Researcher: The target is the Bacillus protein YjcQ: MFKEKLQLAILKEIKTGNKNFTRQKLQFSPTLLSEIIFDLVKNRLIADADFYRDGKYDLSTAELTLIGERYLHDHSDILCDYKGLSSINDWLKIDIKRG

The starting antibody Fv, numbered sequentially along each chain, is: VH: QVQLQQSGPELVKPGASVKISCKASGYTVTNDRANWVKQRPGQGLEWIGRINFDNDIINYSEKFKGKATLTADKSSSTAYMHLSSLTSVDSAVYFCARRMKRSGGPERGDYWGQGTSVTVSS VL: DILLTQSPAILSVSPGERVSLSCRASQSVVVDLHWYQQRTNGSPRPLIKYAKYLESGIPSRFSGSGSGTDFTLNINSVESEDIADYFCQQTLIAIRTFGAGTKLELK

Backbone model:
């Protein structure tokens, strides 16, 4: 599923220290990206993310929880072709076309 | 062990300003963020604001905008809070609280300084 | 801002009693709710992070539960050293807030 692939990619980026996601960089709607980040917090996959009244967020101190680490590990096969944020749009488009 | 050392007590006159420091020392140096908390005698805890050492994001409680100014020095692992135009309601103990992670360690710890007493006397 | 309401304000207990302290949020804080202990003249001491995870060095008689708007701190057998003020804090939104606290005292 597109959303699950995006969640896993974002988790991997947070784990490796890349925490500066913007709509302009990722070419996703701001609503989708914010919703994904909020769901990661809600499901306790990450901790120490901050939210603001205007729907913005700050991941600079966010980290995976033990639950998040286990989730990423258990689904690591989905990320096997994932090569990072620079190619995330192509990686997600390829999956959408095959789906 | 990580320790947070705050600057010593301040006794000042109304209208003065003070600058409180909070230095992390010991084993691990992480400059991710510092929170400041006010506690008046016999009262609860009030969150003042937070500064992130790694980016330009500073958040203030609305009540403390214009009263408190937060800065940080990464090289010395020190957070600062400047309180301006002091009056008697500013008399309190001010705590520094930092969420820090030891290199290669588990999840972040939550560490608190000893507090800095500020007394504003007429 | 998210208002945290703690109850009761004061709780008088005997050693060995089980106690429960309540913290209610004015809107959901999901699980981003933390508990602190503060003894007289001391700094706040972290007890529980993220509603239910015990901080390092905290005795197992302490536990936390809840999510969303309703949270509880439990002490299953109060000891004299547990006499203190207890505060909850939310960190879901960038503007953090504390509850007013519950004072735990001996009968």

Modeller: The structures and binding effects discussed here are plausible, but all are computed rather than measured.

Researcher: Would VL D32K+L92I hurt how this binder sticks to the target?

Modeller: Yes, it's predicted to hurt. In the parent sequence, VL Asp32 grazes target Val41 and Ala49, while VL Leu92 rests against target Phe51 and shares a backbone hydrogen bond with it. The variant cannot be placed reliably, so the cause is unclear.

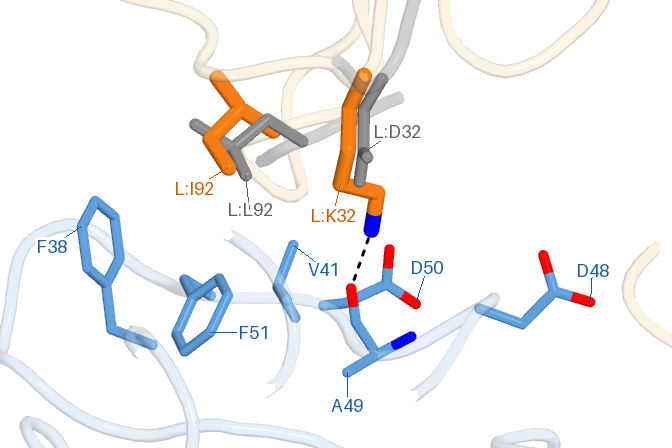
VL D32K+L92I, with old side chains gray, new ones orange, and target residues, including Val41, Ala49 and Phe51, blue. Only one of the repeated predictions is pictured each time, with dashes for its possible hydrogen bonds; a bond that most other predictions lack is treated as absent in the text.

Researcher: Does VH N52A + VL Y50W weaken or strengthen the association?

Modeller: Neither, by prediction. VH residue 52 skims target Thr61 either way. VL Trp50 keeps tyrosine's packing against target Arg44 and Ala47 and reaches Thr65, but loses the hydrogen bond to Asp48. VL Lys52 also comes near the similarly positive target Arg44. Gains and losses may cancel, and the parent sequence stays.

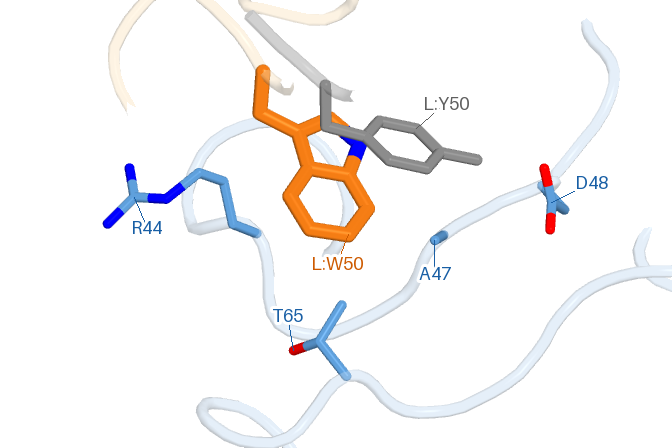
VL Y50W with target Arg44, Ala47, Asp48 and Thr65.

Researcher: In which direction does VH N52L + VL Y50F push binding?

Modeller: Downward, in the prediction, with no dependable pose. Phenylalanine lacks VL Tyr50's hydroxyl, but the previous trial loses the hydrogen bond to target Asp48 at no net cost, so that bond is a doubtful explanation.

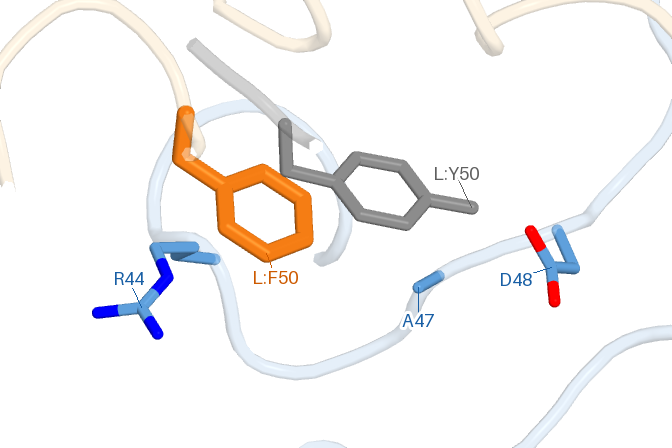
VL Y50F with target Arg44, Ala47 and Asp48.

Researcher: Say what VH R33N+R99K does to the interaction.

Modeller: It is predicted to loosen it. Both original arginines form salt bridges with target Asp48, and VH Arg33 also lies against target Thr61. The new contacts are uncertain, but asparagine removes a charge, and lysine may not reproduce arginine's broad hold on a carboxylate.

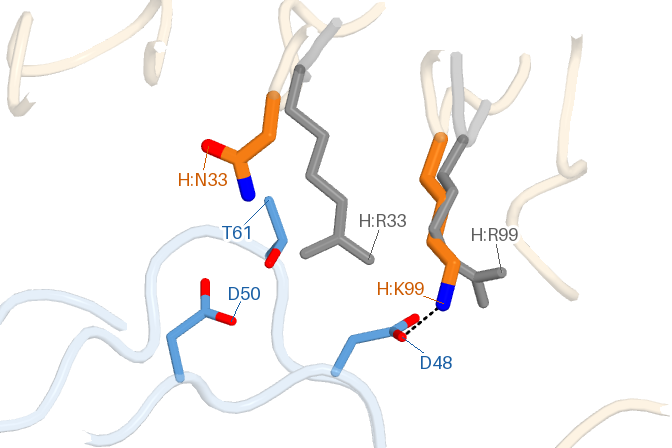
VH R33N+R99K with target Asp48, Asp50 and Thr61.

Researcher: Would ordering VH K101R + VL L92T give me a better binder than I have now?

Modeller: No, expect a worse one. VH Lys101 originally pairs with target Glu63, and VL Leu92 contacts target Phe51. Arginine keeps the charge while threonine gives up hydrophobic surface, but without a trustworthy pose or separate trials, neither can be blamed.

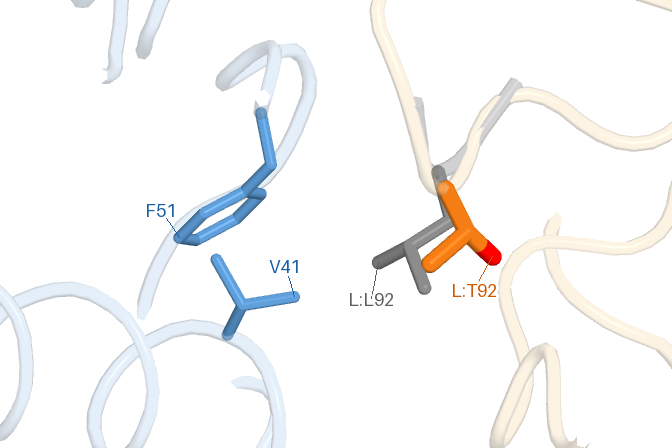
VL L92T laid onto the parent sequence's pose, with target Val41 and Phe51.

Researcher: Would VL K52D+I93M hurt binding?

Modeller: No, it's predicted to help greatly. VL Lys52 has no lasting contact, whereas aspartate forms a salt bridge with target Arg44. VL Ile93 touches only target Phe51, while the longer, flexible methionine spans Phe51, Tyr52 and Arg53. VL Tyr50 stops packing against target Arg44, but matched charges and wider coverage plausibly outweigh that. Both changes enter the parent sequence.

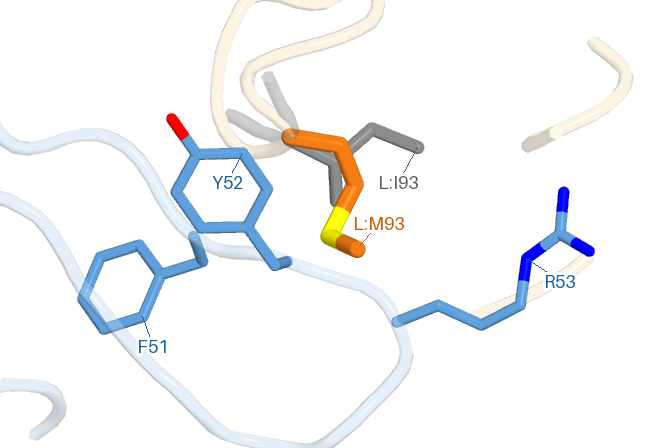
VL I93M with target Phe51, Tyr52 and Arg53.

Researcher: Does VH R99I + VL L92R weaken or strengthen the association?

Modeller: It weakens the predicted association sharply, leaving no reliable pose. Isoleucine cannot replace VH Arg99's salt bridge to target Asp48, and arginine puts a charge where VL Leu92 meets the hydrophobic target Phe51. Either could be costly.

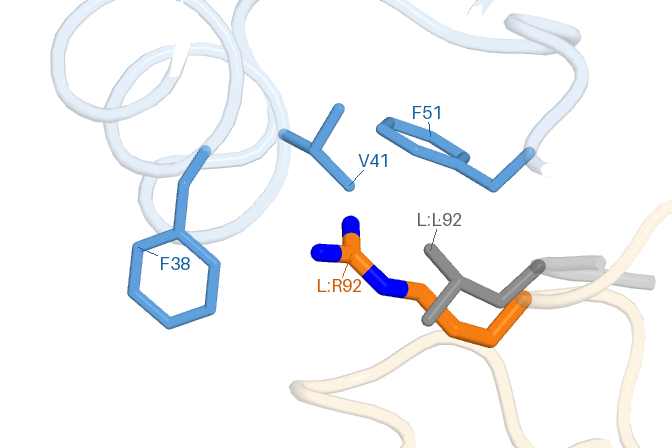
VL L92R with target Phe38, Val41 and Phe51.

Researcher: Which way does VH R50S+R99E push binding?

Modeller: Downward, as modelled. VH Ser50 loses arginine's salt bridge to target Asp50, and VH Glu99 sets a negative charge beside target Asp48, probably turning attraction into repulsion. VH Arg33 also loses its packing against target Thr61, and VH Arg108 its bridge to target Glu63.

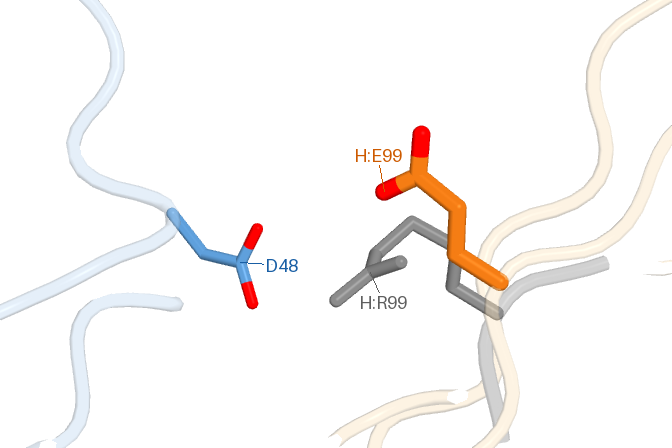
VH R99E with target Asp48.

Researcher: Say what VH N52P + VL D32E does to the interaction.

Modeller: Nothing notable; the predicted interaction holds. Proline gives up VH Asn52's faint contact with target Ser60 and Thr61. VL Glu32 keeps aspartate's charge and settles against target Val41, previously only brushed. These small shifts may offset each other, and neither change is kept.

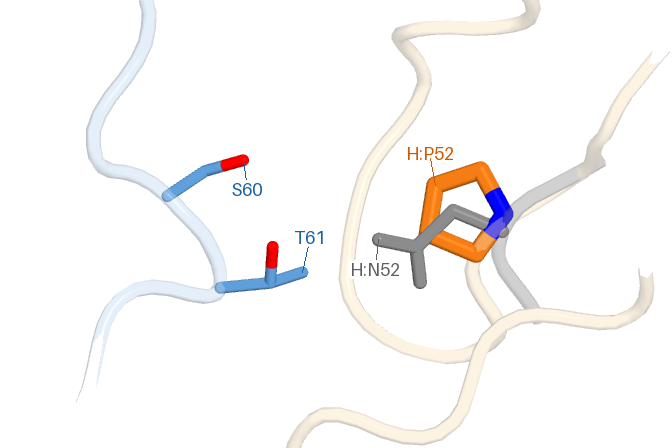
VH N52P with target Ser60 and Thr61.

Researcher: Would ordering VH N59L+R99N give me a better binder?

Modeller: No, a worse one is predicted. VH Leu59 packs against target Tyr52, which asparagine only skims, and VL Leu92 gains contact with target Phe38. However, the short, neutral VH Asn99 loses the salt bridge to target Asp48, and the added packing apparently cannot compensate.

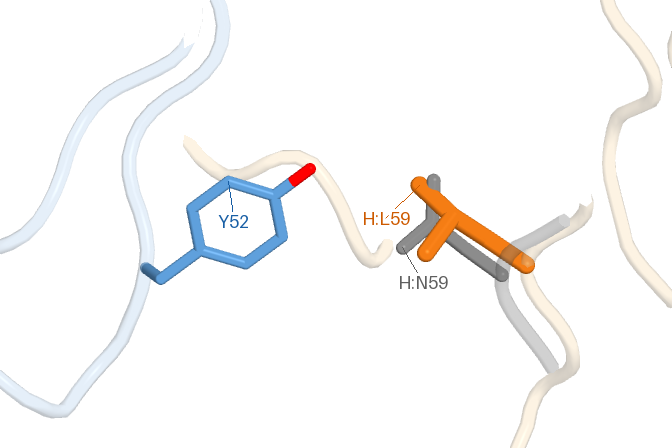
VH N59L with target Tyr52.

Researcher: Would VH N55L + VL A94D hurt how the binder sticks?

Modeller: Yes, it's predicted to hurt badly. Leucine removes VH Asn55's hydrogen bond to target Ser60. VL Asp94 retains alanine's packing against target Asp50 and Tyr52 and its backbone bond to Phe51, but places an acid beside an acid. The lost bond, the charge or both may be responsible.

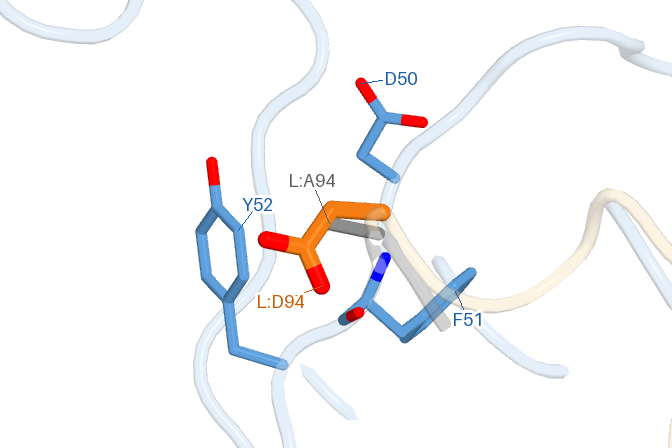
VL A94D with target Asp50, Phe51 and Tyr52.

Researcher: Does VL D32W+D52Y weaken or strengthen the association?

Modeller: It weakens it greatly in the prediction. With the variant's placement unresolved, I can only infer why: tyrosine cannot keep VL Asp52's salt bridge to target Arg44, and tryptophan may crowd target Val41 and Ala49, which VL Asp32 just reaches.

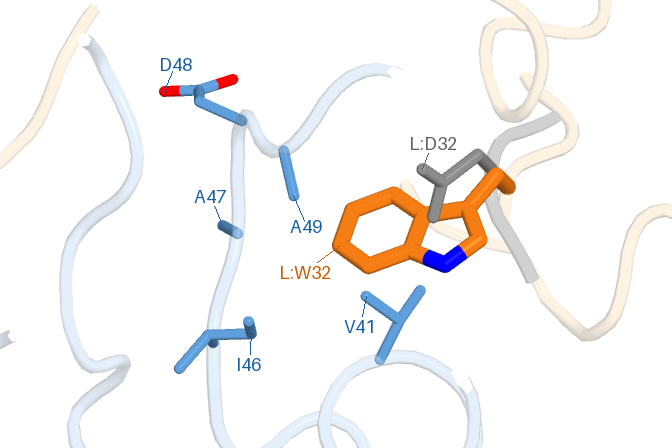
VL D32W with target Val41, Ile46, Ala47, Asp48 and Ala49.

Researcher: In which direction does VH N59Y+R99Y push binding?

Modeller: Downward, by prediction. VH Tyr59 turns a marginal contact into packing against target Tyr52 and hydrogen bonds to Tyr52 and Asp58. VH Tyr99 still touches target Asp48, but without arginine's salt bridge, suggesting that filling this space is not enough.

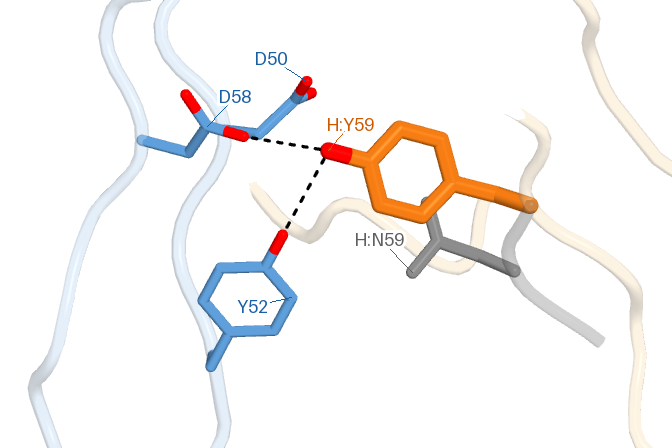
VH N59Y with target Asp50, Tyr52 and Asp58.

Researcher: Say what VH I57N + VL A94M does to the interaction.

Modeller: It loosens the modelled interaction. VH Ile57 brushes target Tyr52, Asp58 and Ser60, and asparagine brushes only Asp58. VL Met94 keeps alanine's contacts and adds target Asp58, while VH Glu107 and Arg108 gain hydrogen bonds to the target backbone at Leu66 and Thr61, respectively. These contacts do not explain the decline.

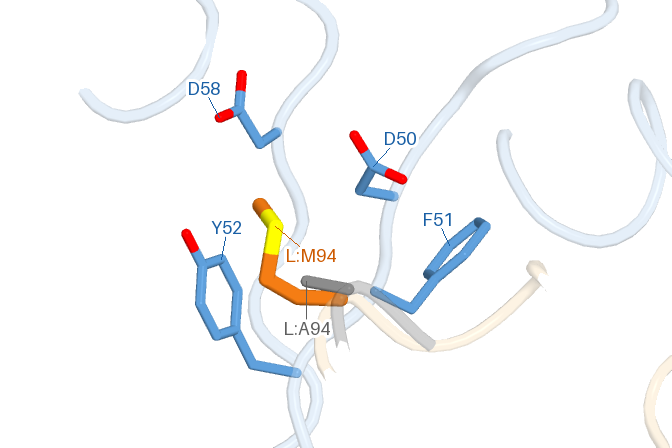
VL A94M with target Asp50, Phe51, Tyr52 and Asp58.

Researcher: Would ordering VL Y53E+A94S give me a better binder?

Modeller: No, expect a worse one. VL residue 53 makes no persistent contact before or after. VL Ser94 keeps the backbone bond to target Phe51 and packing against Tyr52, but no longer rests on Asp50. VH Arg108 gains a hydrogen bond to target Thr61's backbone. Serine may suit this spot less than nonpolar alanine, though the added glutamate could also matter.

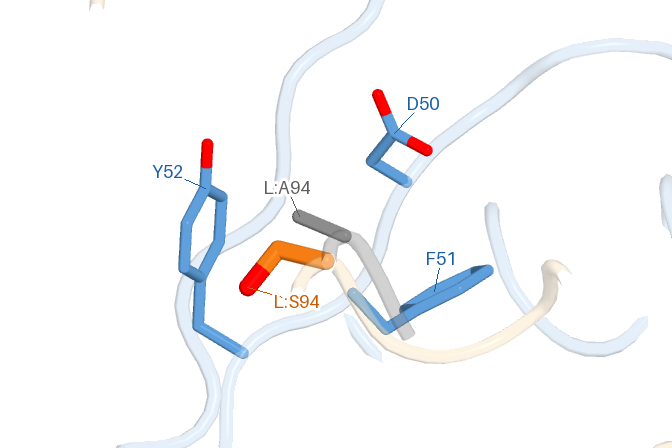
VL A94S with target Asp50, Phe51 and Tyr52.

Researcher: Would VH G104P + VL V31Y hurt binding?

Modeller: No, it's actually predicted to help. VL Tyr31 lies against target Arg44, as valine does, and VH residue 104 has no stable contact in either form. VL Val30 loses packing against target Val41, and VL Tyr50 its hydrogen bond to target Asp48, so contacts alone don't account for the gain. An aromatic ring may suit arginine's flat, charged end, and proline may stiffen CDR-H3. Both changes join the parent sequence.

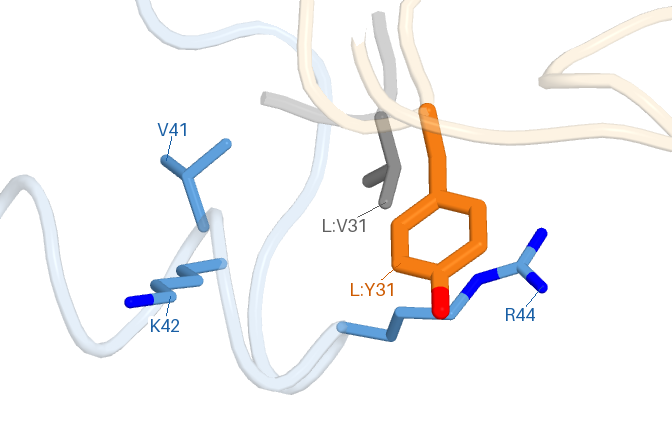
VL V31Y with target Val41, Lys42 and Arg44.

Researcher: Does VH N31L+R50I weaken or strengthen the association?

Modeller: It strengthens the predicted association. VH Leu31 extends asparagine's packing against target Thr61 to Glu63, while VH Ile50 gives up the salt bridge to target Asp50. VH Arg33 gains packing against target Asp48, and VH Asn55 and Asn59 gain hydrogen bonds to target Ser60 and Tyr52, respectively. A better fit nearby may repay the lost bridge. Both changes are kept.

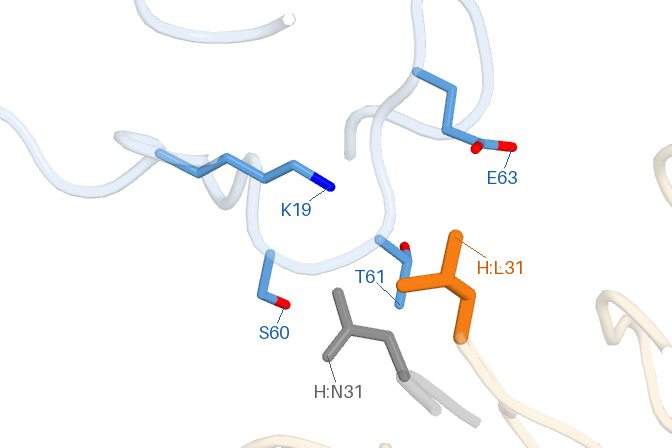
VH N31L with target Lys19, Ser60, Thr61 and Glu63.

Researcher: Which design comes out best overall?

Modeller: The one carrying VH N31L+R50I+G104P and VL V31Y+K52D+I93M, which has a confidently modelled interface and is predicted to bind far better than the start: VH: QVQLQQSGPELVKPGASVKISCKASGYTVTLDRANWVKQRPGQGLEWIGIINFDNDIINYSEKFKGKATLTADKSSSTAYMHLSSLTSVDSAVYFCARRMKRSPGPERGDYWGQGTSVTVSS VL: DILLTQSPAILSVSPGERVSLSCRASQSVVYDLHWYQQRTNGSPRPLIKYADYLESGIPSRFSGSGSGTDFTLNINSVESEDIADYFCQQTLMAIRTFGAGTKLELK

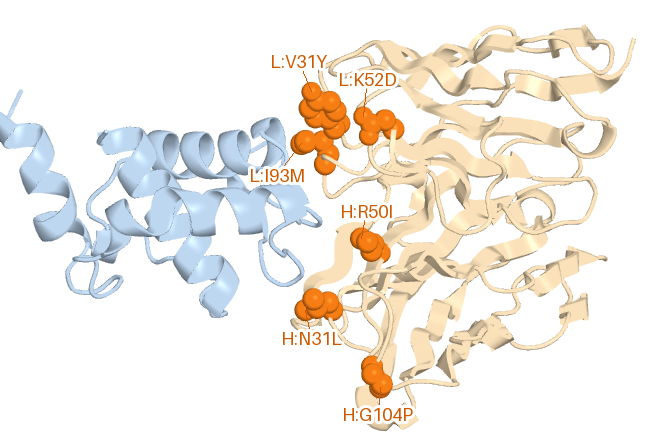
The final complex, with the target pale blue, the binder pale orange and side chains that differ from the start as orange spheres.

Researcher: What does this target want from a binder?

Modeller: The predictions favor positive side chains facing its acidic patch: VH Arg33, Arg99 and Arg108 around target Asp48, VH Arg33 and VL Arg96 at target Asp50, and VH Lys101 at target Glu63. Not every bridge is essential, since the best design lacks VH Arg50. Target Arg44 appears to suit an acid and an aromatic ring, VL Asp52 and Tyr31, with VL Tyr50 alongside.

Along the target strand around Phe51, they favor nonpolar VL Leu92, Met93 and Ala94, with the leucine and alanine also bonding backbone to backbone. At the edges, VL Val30 covers target Phe38 and Lys42, and VH Leu31 covers target Thr61 and Glu63. Polar VH Asn52, Asn55 and Asn59 supply hydrogen bonds across target Ser60, Asp58 and Tyr52.

Every trial pairs two changes, so these individual preferences are inferences. Still, the predictions consistently disfavor variants that replace VH Arg99 or VL Leu92, or make VL Ala94 larger or more polar, even when new contacts appear.